Changes to a minibinder for a tRNA-binding domain-containing protein

The target is a tRNA-binding domain-containing protein from Saprolegniaceae.

Target sequence: MLRSMLRPRGLVRLCSTIAAPKPARLPGVVVGEVLQVTGHPQAERLHVCQVAVGPEVDPVQIICGAPNVREGLKVPVATIGTRLTLRVPNPEDANALVDKVLKIKKSKLRGEVSQGMICSEEELGLAESSDGIMELDLDATVGTAIADYLAARNL

Starting binder sequence: HKYEGYSVDELTDILIEAMDKAGASPKDAARYLKILSVEPPSEEQREFIQAIFSKKIEELEALQ

Backbone model:
């Protein structure tokens, strides 16, 4: 009788078909895998990355400036058209940051195409600052919505 | 201002070069490089991003 009052959590929480409908957290951000990293021929701080973003999707090229990007990482990928809240410098006060909602676009940086953004914990709302891109658990499935990845880990 | 009227695309290449020349800190570099992948969907947001980039470029150039 009292069993249901102590720990009713696992079944309902692990069975998404019963969960109350909620807006997706971070829509457009998925688990990706960094397949290849090469140095950018014309920008010392940039890396040209080939990134898997789904099981039936060709890898996308993403330009990344983070010092920790390397082949084999599982990473959060914001795909083209994704809206993210970025913390950007305040042009009126160099010591302050402001939040701006900005949309990820296809871009060309020093001659190399970028088709998304690899996120840090900052973009996912997990930290106020970060020193690089977020490294996800290596057993994470490519193409999984990042919201599902985070929910499974109580993040 | 030296970079007044420049588009975000024009400022992007200048900013990358200025950071390389000045040896921008890893934290600053990471912050500004994230902005390079975004589309400002409004004129106000575009102007905001242009102001951010142009101010940083001028700051980096002053260190030289």
């Amino acid at each position: 009788m009292l069993r249901s009052m102590l720990r009713p959590r696992g079944l309902v929480r692990l069975c998404s078909t019963i969960a109350a409908p909620k807006p997706a957290r971070l829509p457009g951000v998925v688990v990706g895998e960094v397949l290849q990293v090469t140095g950018h021929p014309q920008a010392e701080r940039l890396h040209v990355c080939q990134v898997a973003v789904g099981p039936e999707v060709d890898p996308v090229q993403i330009i990344c400036g983070a010092p920790n990007v390397r082949e084999g990482l599982k990473v959060p990928v914001a795909t083209i058209g994704t809206r993210l809240t970025l913390r950007v410098p305040n042009p009126e006060d160099a010591n302050a940051l402001v939040d701006k909602v900005l949309k990820i676009k296809k871009s060309k940086l020093r001659g190399e195409v970028s088709q998304g953004m690899i996120c840090s914990e900052e973009e996912l709302g997990l930290a106020e600052s970060s020193d690089g891109i977020m490294e996800l658990d290596l057993d994470a499935t490519v193409g999984t919505a990042i919201a599902d990845y985070l929910a499974a880990r109580n993040l | 201002h030296k970079y007044e009227g420049y588009s975000v695309d024009e400022l992007t290449d200048i900013l990358i070069e200025a950071m390389d020349k000045a040896g921008a800190s890893p934290k600053d570099a990471a912050r500004y490089l994230k902005i390079l992948s975004v589309e400002p969907p409004s004129e106000e947001q575009r102007e905001f991003i242009q102001a951010i980039f142009s101010k940083k470029i001028e700051e980096l150039e002053a260190l030289q």

Every structure and every effect on binding described here is a computational prediction, not a measurement.

1. The prediction for F48->A/K55->T is impaired binding compared with the reference, the best design so far, which for now is the starting binder. In the binder's third helix, F48 lies against target V88, P91, V98 and K100, and K55 also rests on target P91. The variant cannot be placed on the target with confidence. Shortening both side chains probably leaves this largely nonpolar patch uncovered, though their effects cannot be separated.

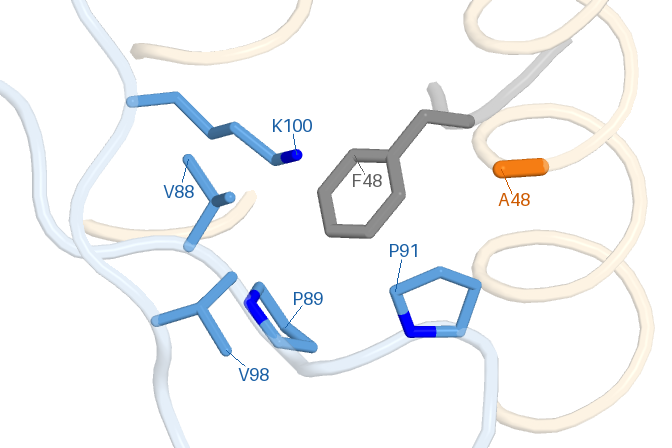
F48->A near target V88, P91, V98 and K100, with the old side chain in gray, the new one in orange and target residues in blue. Dashes in these pictures mark polar contacts in a single prediction; the description keeps to bonds found in a majority of the models.

2. Carrying D13->E, the binder is expected to attach less firmly. D13, in its first helix, makes a backbone hydrogen bond with target R110. The longer E13 keeps that bond and adds a salt bridge to the same arginine, while a like-charge pairing of binder D20 with target E44 disappears. Both differences look favorable, so the contacts do not explain the result.

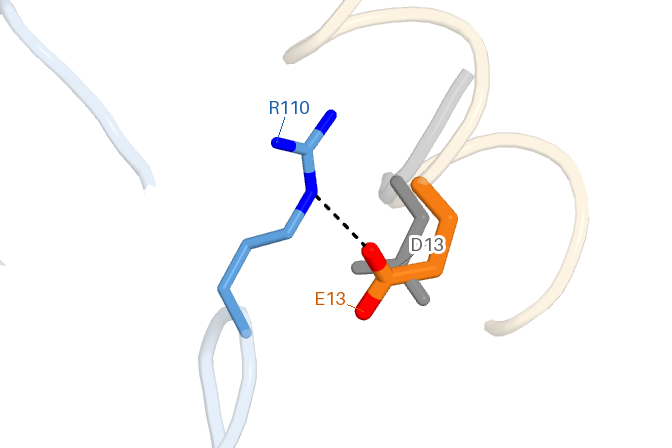
D13->E beside target R110.

3. Under F48->V/I52->V, the interface is predicted to weaken. Binder I52 sits one helical turn from F48, and together they cover the target surface around V88, P89 and P91. No reliable bound arrangement emerges for the variant. Valine is still hydrophobic, but it is shorter than either original residue and is a poor helix former, so lost reach or a less stable helix may be responsible.

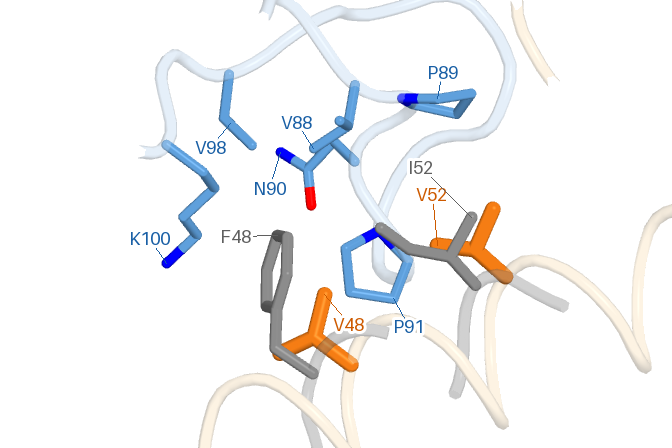
F48->V/I52->V with target V88, P89, P91, V98 and K100.

4. For I16->Y, the calculation points to poorer binding. In the reference, I16 on the binder's first helix leans against target R110. Where the tyrosine would sit is uncertain, as is the placement of the whole variant. A long, rigid ring with a polar tip may not fit a space that suits a compact aliphatic side chain.

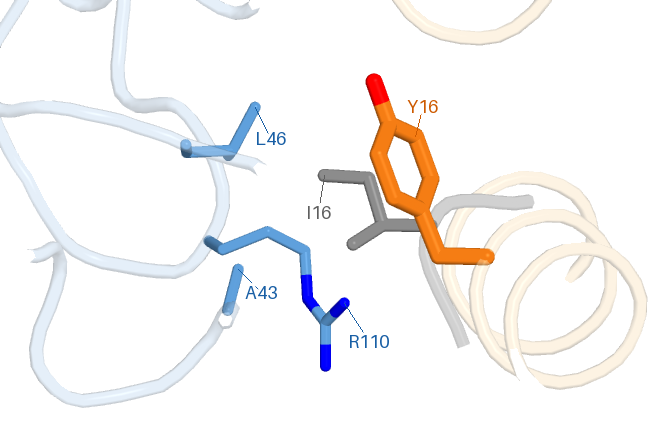
I16->Y among target A43, L46 and R110.

5. With I35->L/A51->W, the binder is predicted to hold the target less firmly. I35 in its second helix touches target V88, and A51 in its third touches target P91. The modelled complex is too uncertain to show new contacts. Leucine moves the side chain's branch point and tryptophan adds considerable bulk, so either could upset the fit along this stretch of the target.

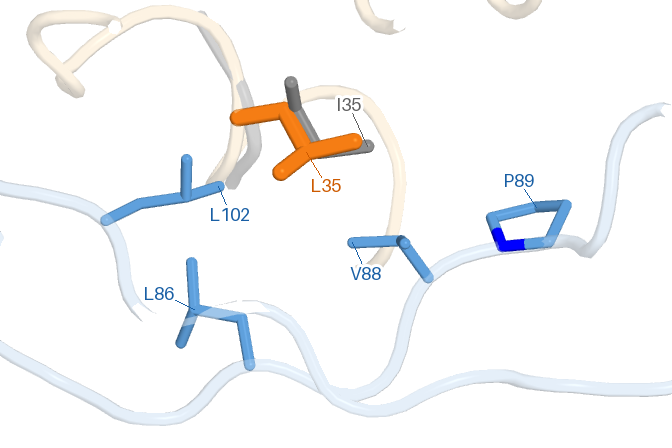
I35->L near target L86, V88, P89 and L102.

6. Under E17->W/F48->N, the computed interface becomes weaker. Binder E17 forms a salt bridge with target R110 in the reference, while binder F48 covers the patch around target V88 and V98. The variant finds no dependable position. Tryptophan cannot supply the charge, and small, polar asparagine is a poor substitute for an aromatic ring, so either change may contribute.

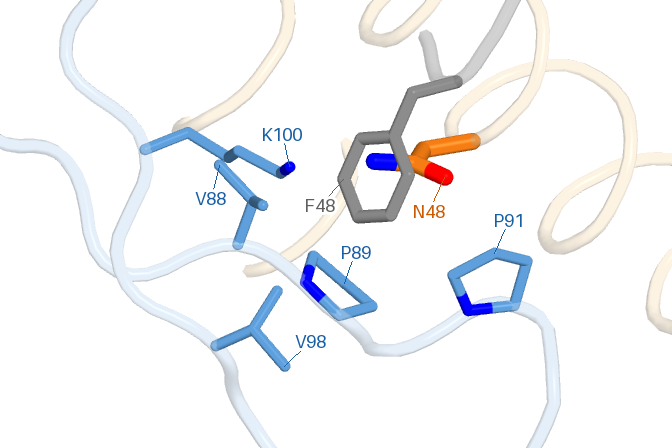
F48->N laid onto the reference's pose, with target V88, P91, V98 and K100.

7. The forecast for M19->Q is impaired binding. M19, in the binder's first helix, only grazes target R45, yet the variant cannot be positioned reliably. So marginal a contact does not account for the outcome. Methionine might help hold the binder's own helices together, a job that polar glutamine would do less well.

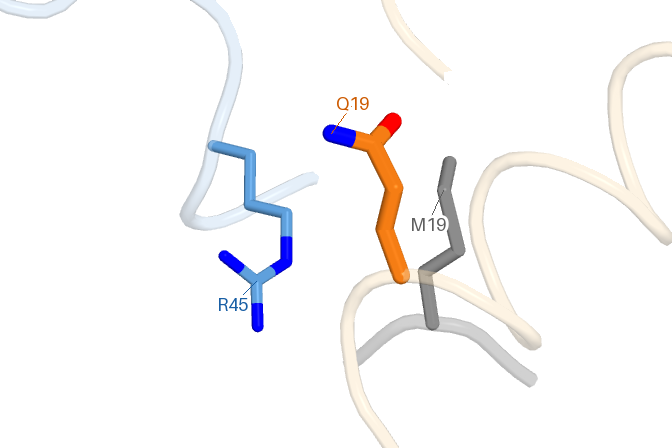
M19->Q laid onto the reference's pose, next to target R45.

8. Carrying K55->M, the binder is expected to grip less tightly. K55 in its third helix rests on target P91, and the variant gives no trustworthy view of what replaces this contact. Methionine resembles the nonpolar stem of lysine and could in principle pack similarly, which suggests that the charged tip has some value here.

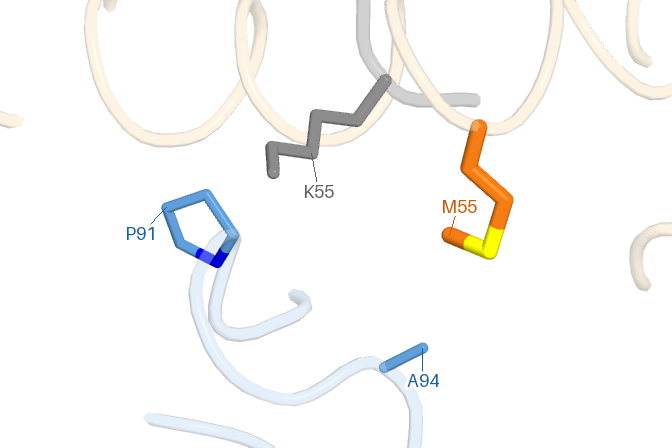
K55->M laid onto the reference's pose, near target P91 and A94.

9. With F48->Y, the modelled interface is weaker. The change adds only a hydroxyl to the binder ring that meets target V88, P91, V98 and K100, but the bound arrangement becomes uncertain. The site may lack room for that group or a partner to hydrogen-bond with it. The starting binder remains the reference.

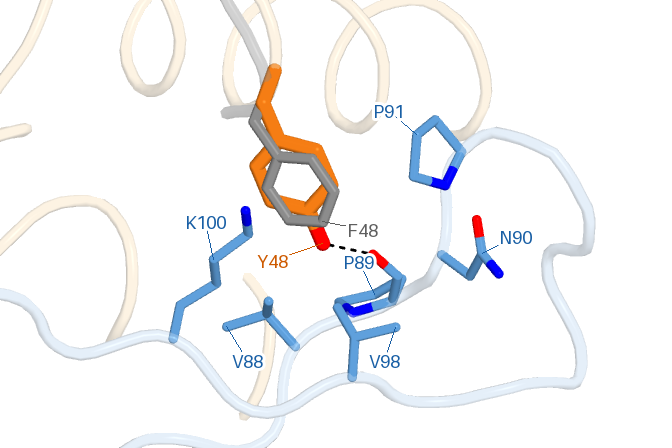
F48->Y with target V88, P89, P91, V98 and K100.

10. The prediction for L33->T/I52->M is greatly improved binding. In the binder's second helix, L33 touches target L46, whereas T33 also meets target I63 and C64. Binder M52 keeps the isoleucine's contacts with target V88, P89 and P91. Binder A29, A30 and P41 gain contacts with target R45, A66 and L102, respectively, although binder K55 stops packing against target P91. The smaller threonine may let its helix settle closer, and flexible methionine may ease the fit, but neither can be credited alone. Both pass into the new reference.

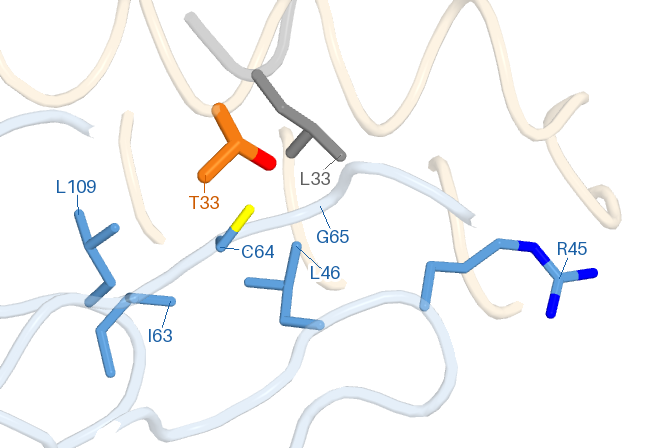
L33->T surrounded by target L46, I63, C64, G65 and L109.

11. Carrying Y32->I/F48->L, the binder is predicted to attach far less firmly. Y32 in its second helix lies on target P89, while I32 has no lasting partner. Binder L48 touches target P89 and P91 but misses V88, V98 and K100, which the phenylalanine reaches. The salt bridge from binder D9 to target K105 also goes. Replacing both rings probably strips away too much packing for new contacts at target M117 and S120 to compensate.

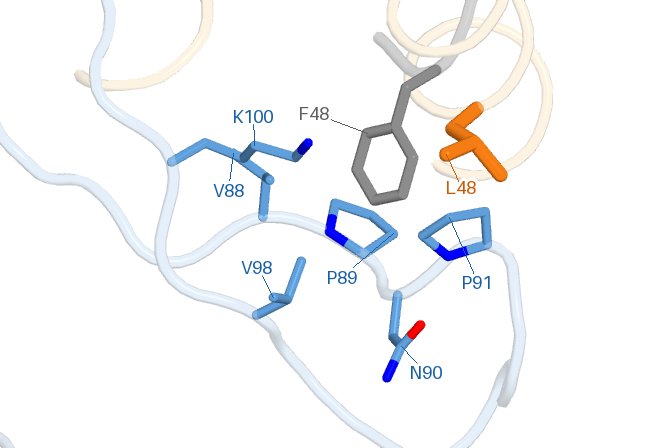
F48->L near target V88, P89, P91, V98 and K100.

12. Under T33->M, the interface is expected to become much weaker. Binder M33 touches target L46 and G65 but gives up the threonine's contacts with target I63 and C64. Nearby, binder P26 and A30 lose their contacts with target P67 and A66. This single change supports the idea that position 33 needs a small side chain, since a long one may prop the second helix away from the target.

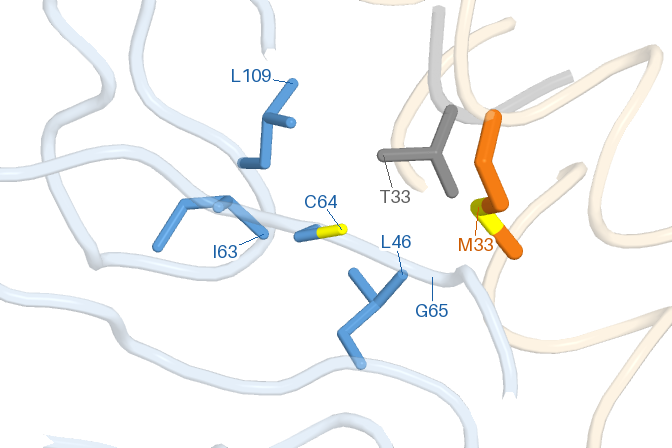
T33->M among target L46, I63, C64 and G65.

13. For P41->E, the calculation gives improved binding. P41, in the loop between the binder's second and third helices, rests on target L102. E41 instead forms a salt bridge with target R83 and lies along target K103, so a negative charge appears to suit this basic area. Binder Q45 picks up contact with target L102 as binder I49 loses it, and binder S37 gains a hydrogen bond to target S107. This variant becomes the reference.

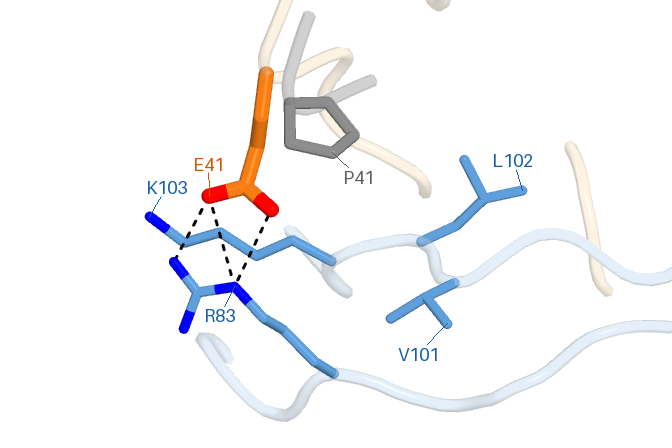
P41->E with target R83, V101, L102 and K103.

14. With P26->D, the binder is predicted to attach about as firmly as before. P26, at the start of its second helix, has no consistent target contact in the reference, and D26 only brushes target R45 and P67. The aspartate forms no salt bridge with that arginine, which may be why the added charge matters so little. The reference keeps P26.

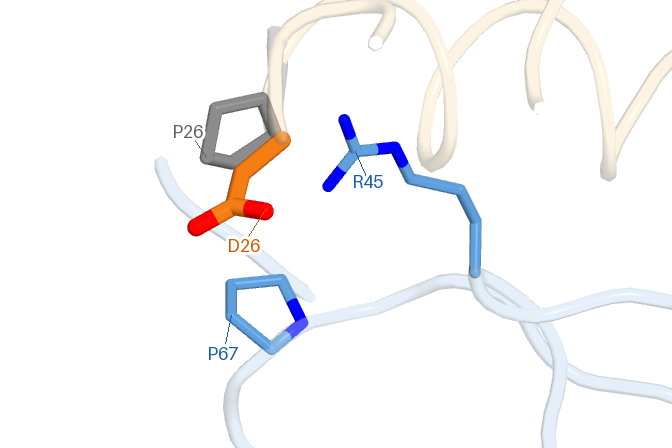
P26->D near target R45 and P67.

15. Under E17->K/L36->K, the computed interface becomes far weaker. Binder K17 loses the glutamate's salt bridge with target R110 and finds no stable replacement. In the binder's second helix, L36 packs against target L109, whereas K36 brings a positive charge close to target K105. The salt bridge between that target lysine and binder D9 also disappears. Adding lysines opposite a basic surface probably causes repulsion, on top of the lost packing, but each change's share is unknown.

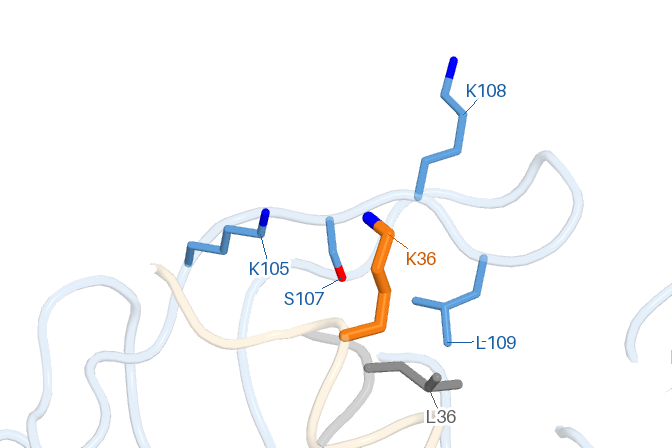
L36->K beside target K105, S107, K108 and L109.

16. The forecast for L36->M is improved binding. Like the leucine, binder M36 lies against target L109. Its neighbor S37 gains contact with target M117 and loses the hydrogen bond to target S107. Binder A29 parts from target R45, and the salt bridge from binder E17 to target R110 is lost, suggesting that it is dispensable here. The contacts do not clearly explain the gain, though unbranched methionine may adapt better to the surface. The change is carried forward.

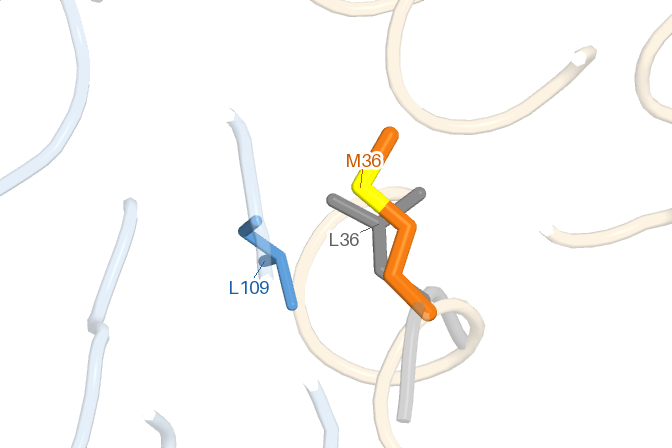
L36->M next to target L109.

The best design overall is variant 16, which carries L33->T/L36->M/P41->E/I52->M and is predicted to bind far better than the starting binder, with a confidently modelled interface.

Final binder sequence: HKYEGYSVDELTDILIEAMDKAGASPKDAARYTKIMSVEPESEEQREFIQAMFSKKIEELEALQ

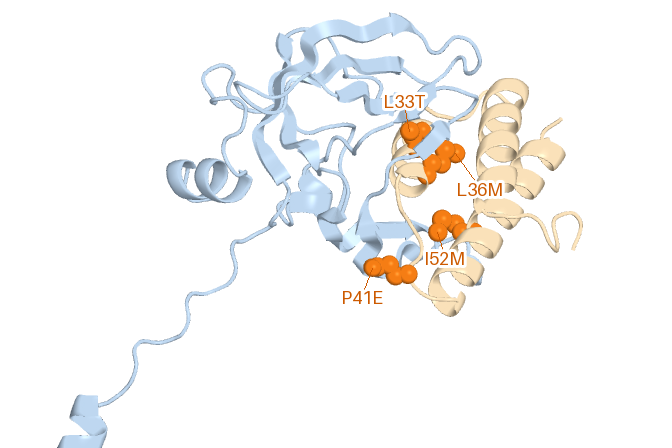
The whole final complex, with the target in pale blue, the binder in pale orange and the side chains that differ from the start as orange spheres.

The predictions favor a binder that covers the target's V88, P89, P91 and V98 with well-fitted hydrophobic side chains, supplied here by Y32, I35, F48, A51 and M52. Phenylalanine is preferred at binder position 48: every variant replacing it fares worse, although only tyrosine is tried alone. Binder position 33 favors a small residue, threonine, against target L46 and I63 to G65. Position 36 favors a nonpolar one against target L109, with methionine ahead of leucine.

Around this packing, the favored design pairs opposite charges. Binder D9, D20 and E41 meet target K105, R45 and R83, while binder R31 and K34 meet target E122 and E123. Binder S37 and E39 add backbone hydrogen bonds to target K105 and K103.

On the binder, the predictions argue against a long side chain at 33, losing the rings at 32 and 48 together, and placing lysines at both 17 and 36. They also favor keeping D13, I16, M19 and K55 over the replacements tried, so a change that looks conservative, or even adds a salt bridge, still needs to be judged across the whole interface.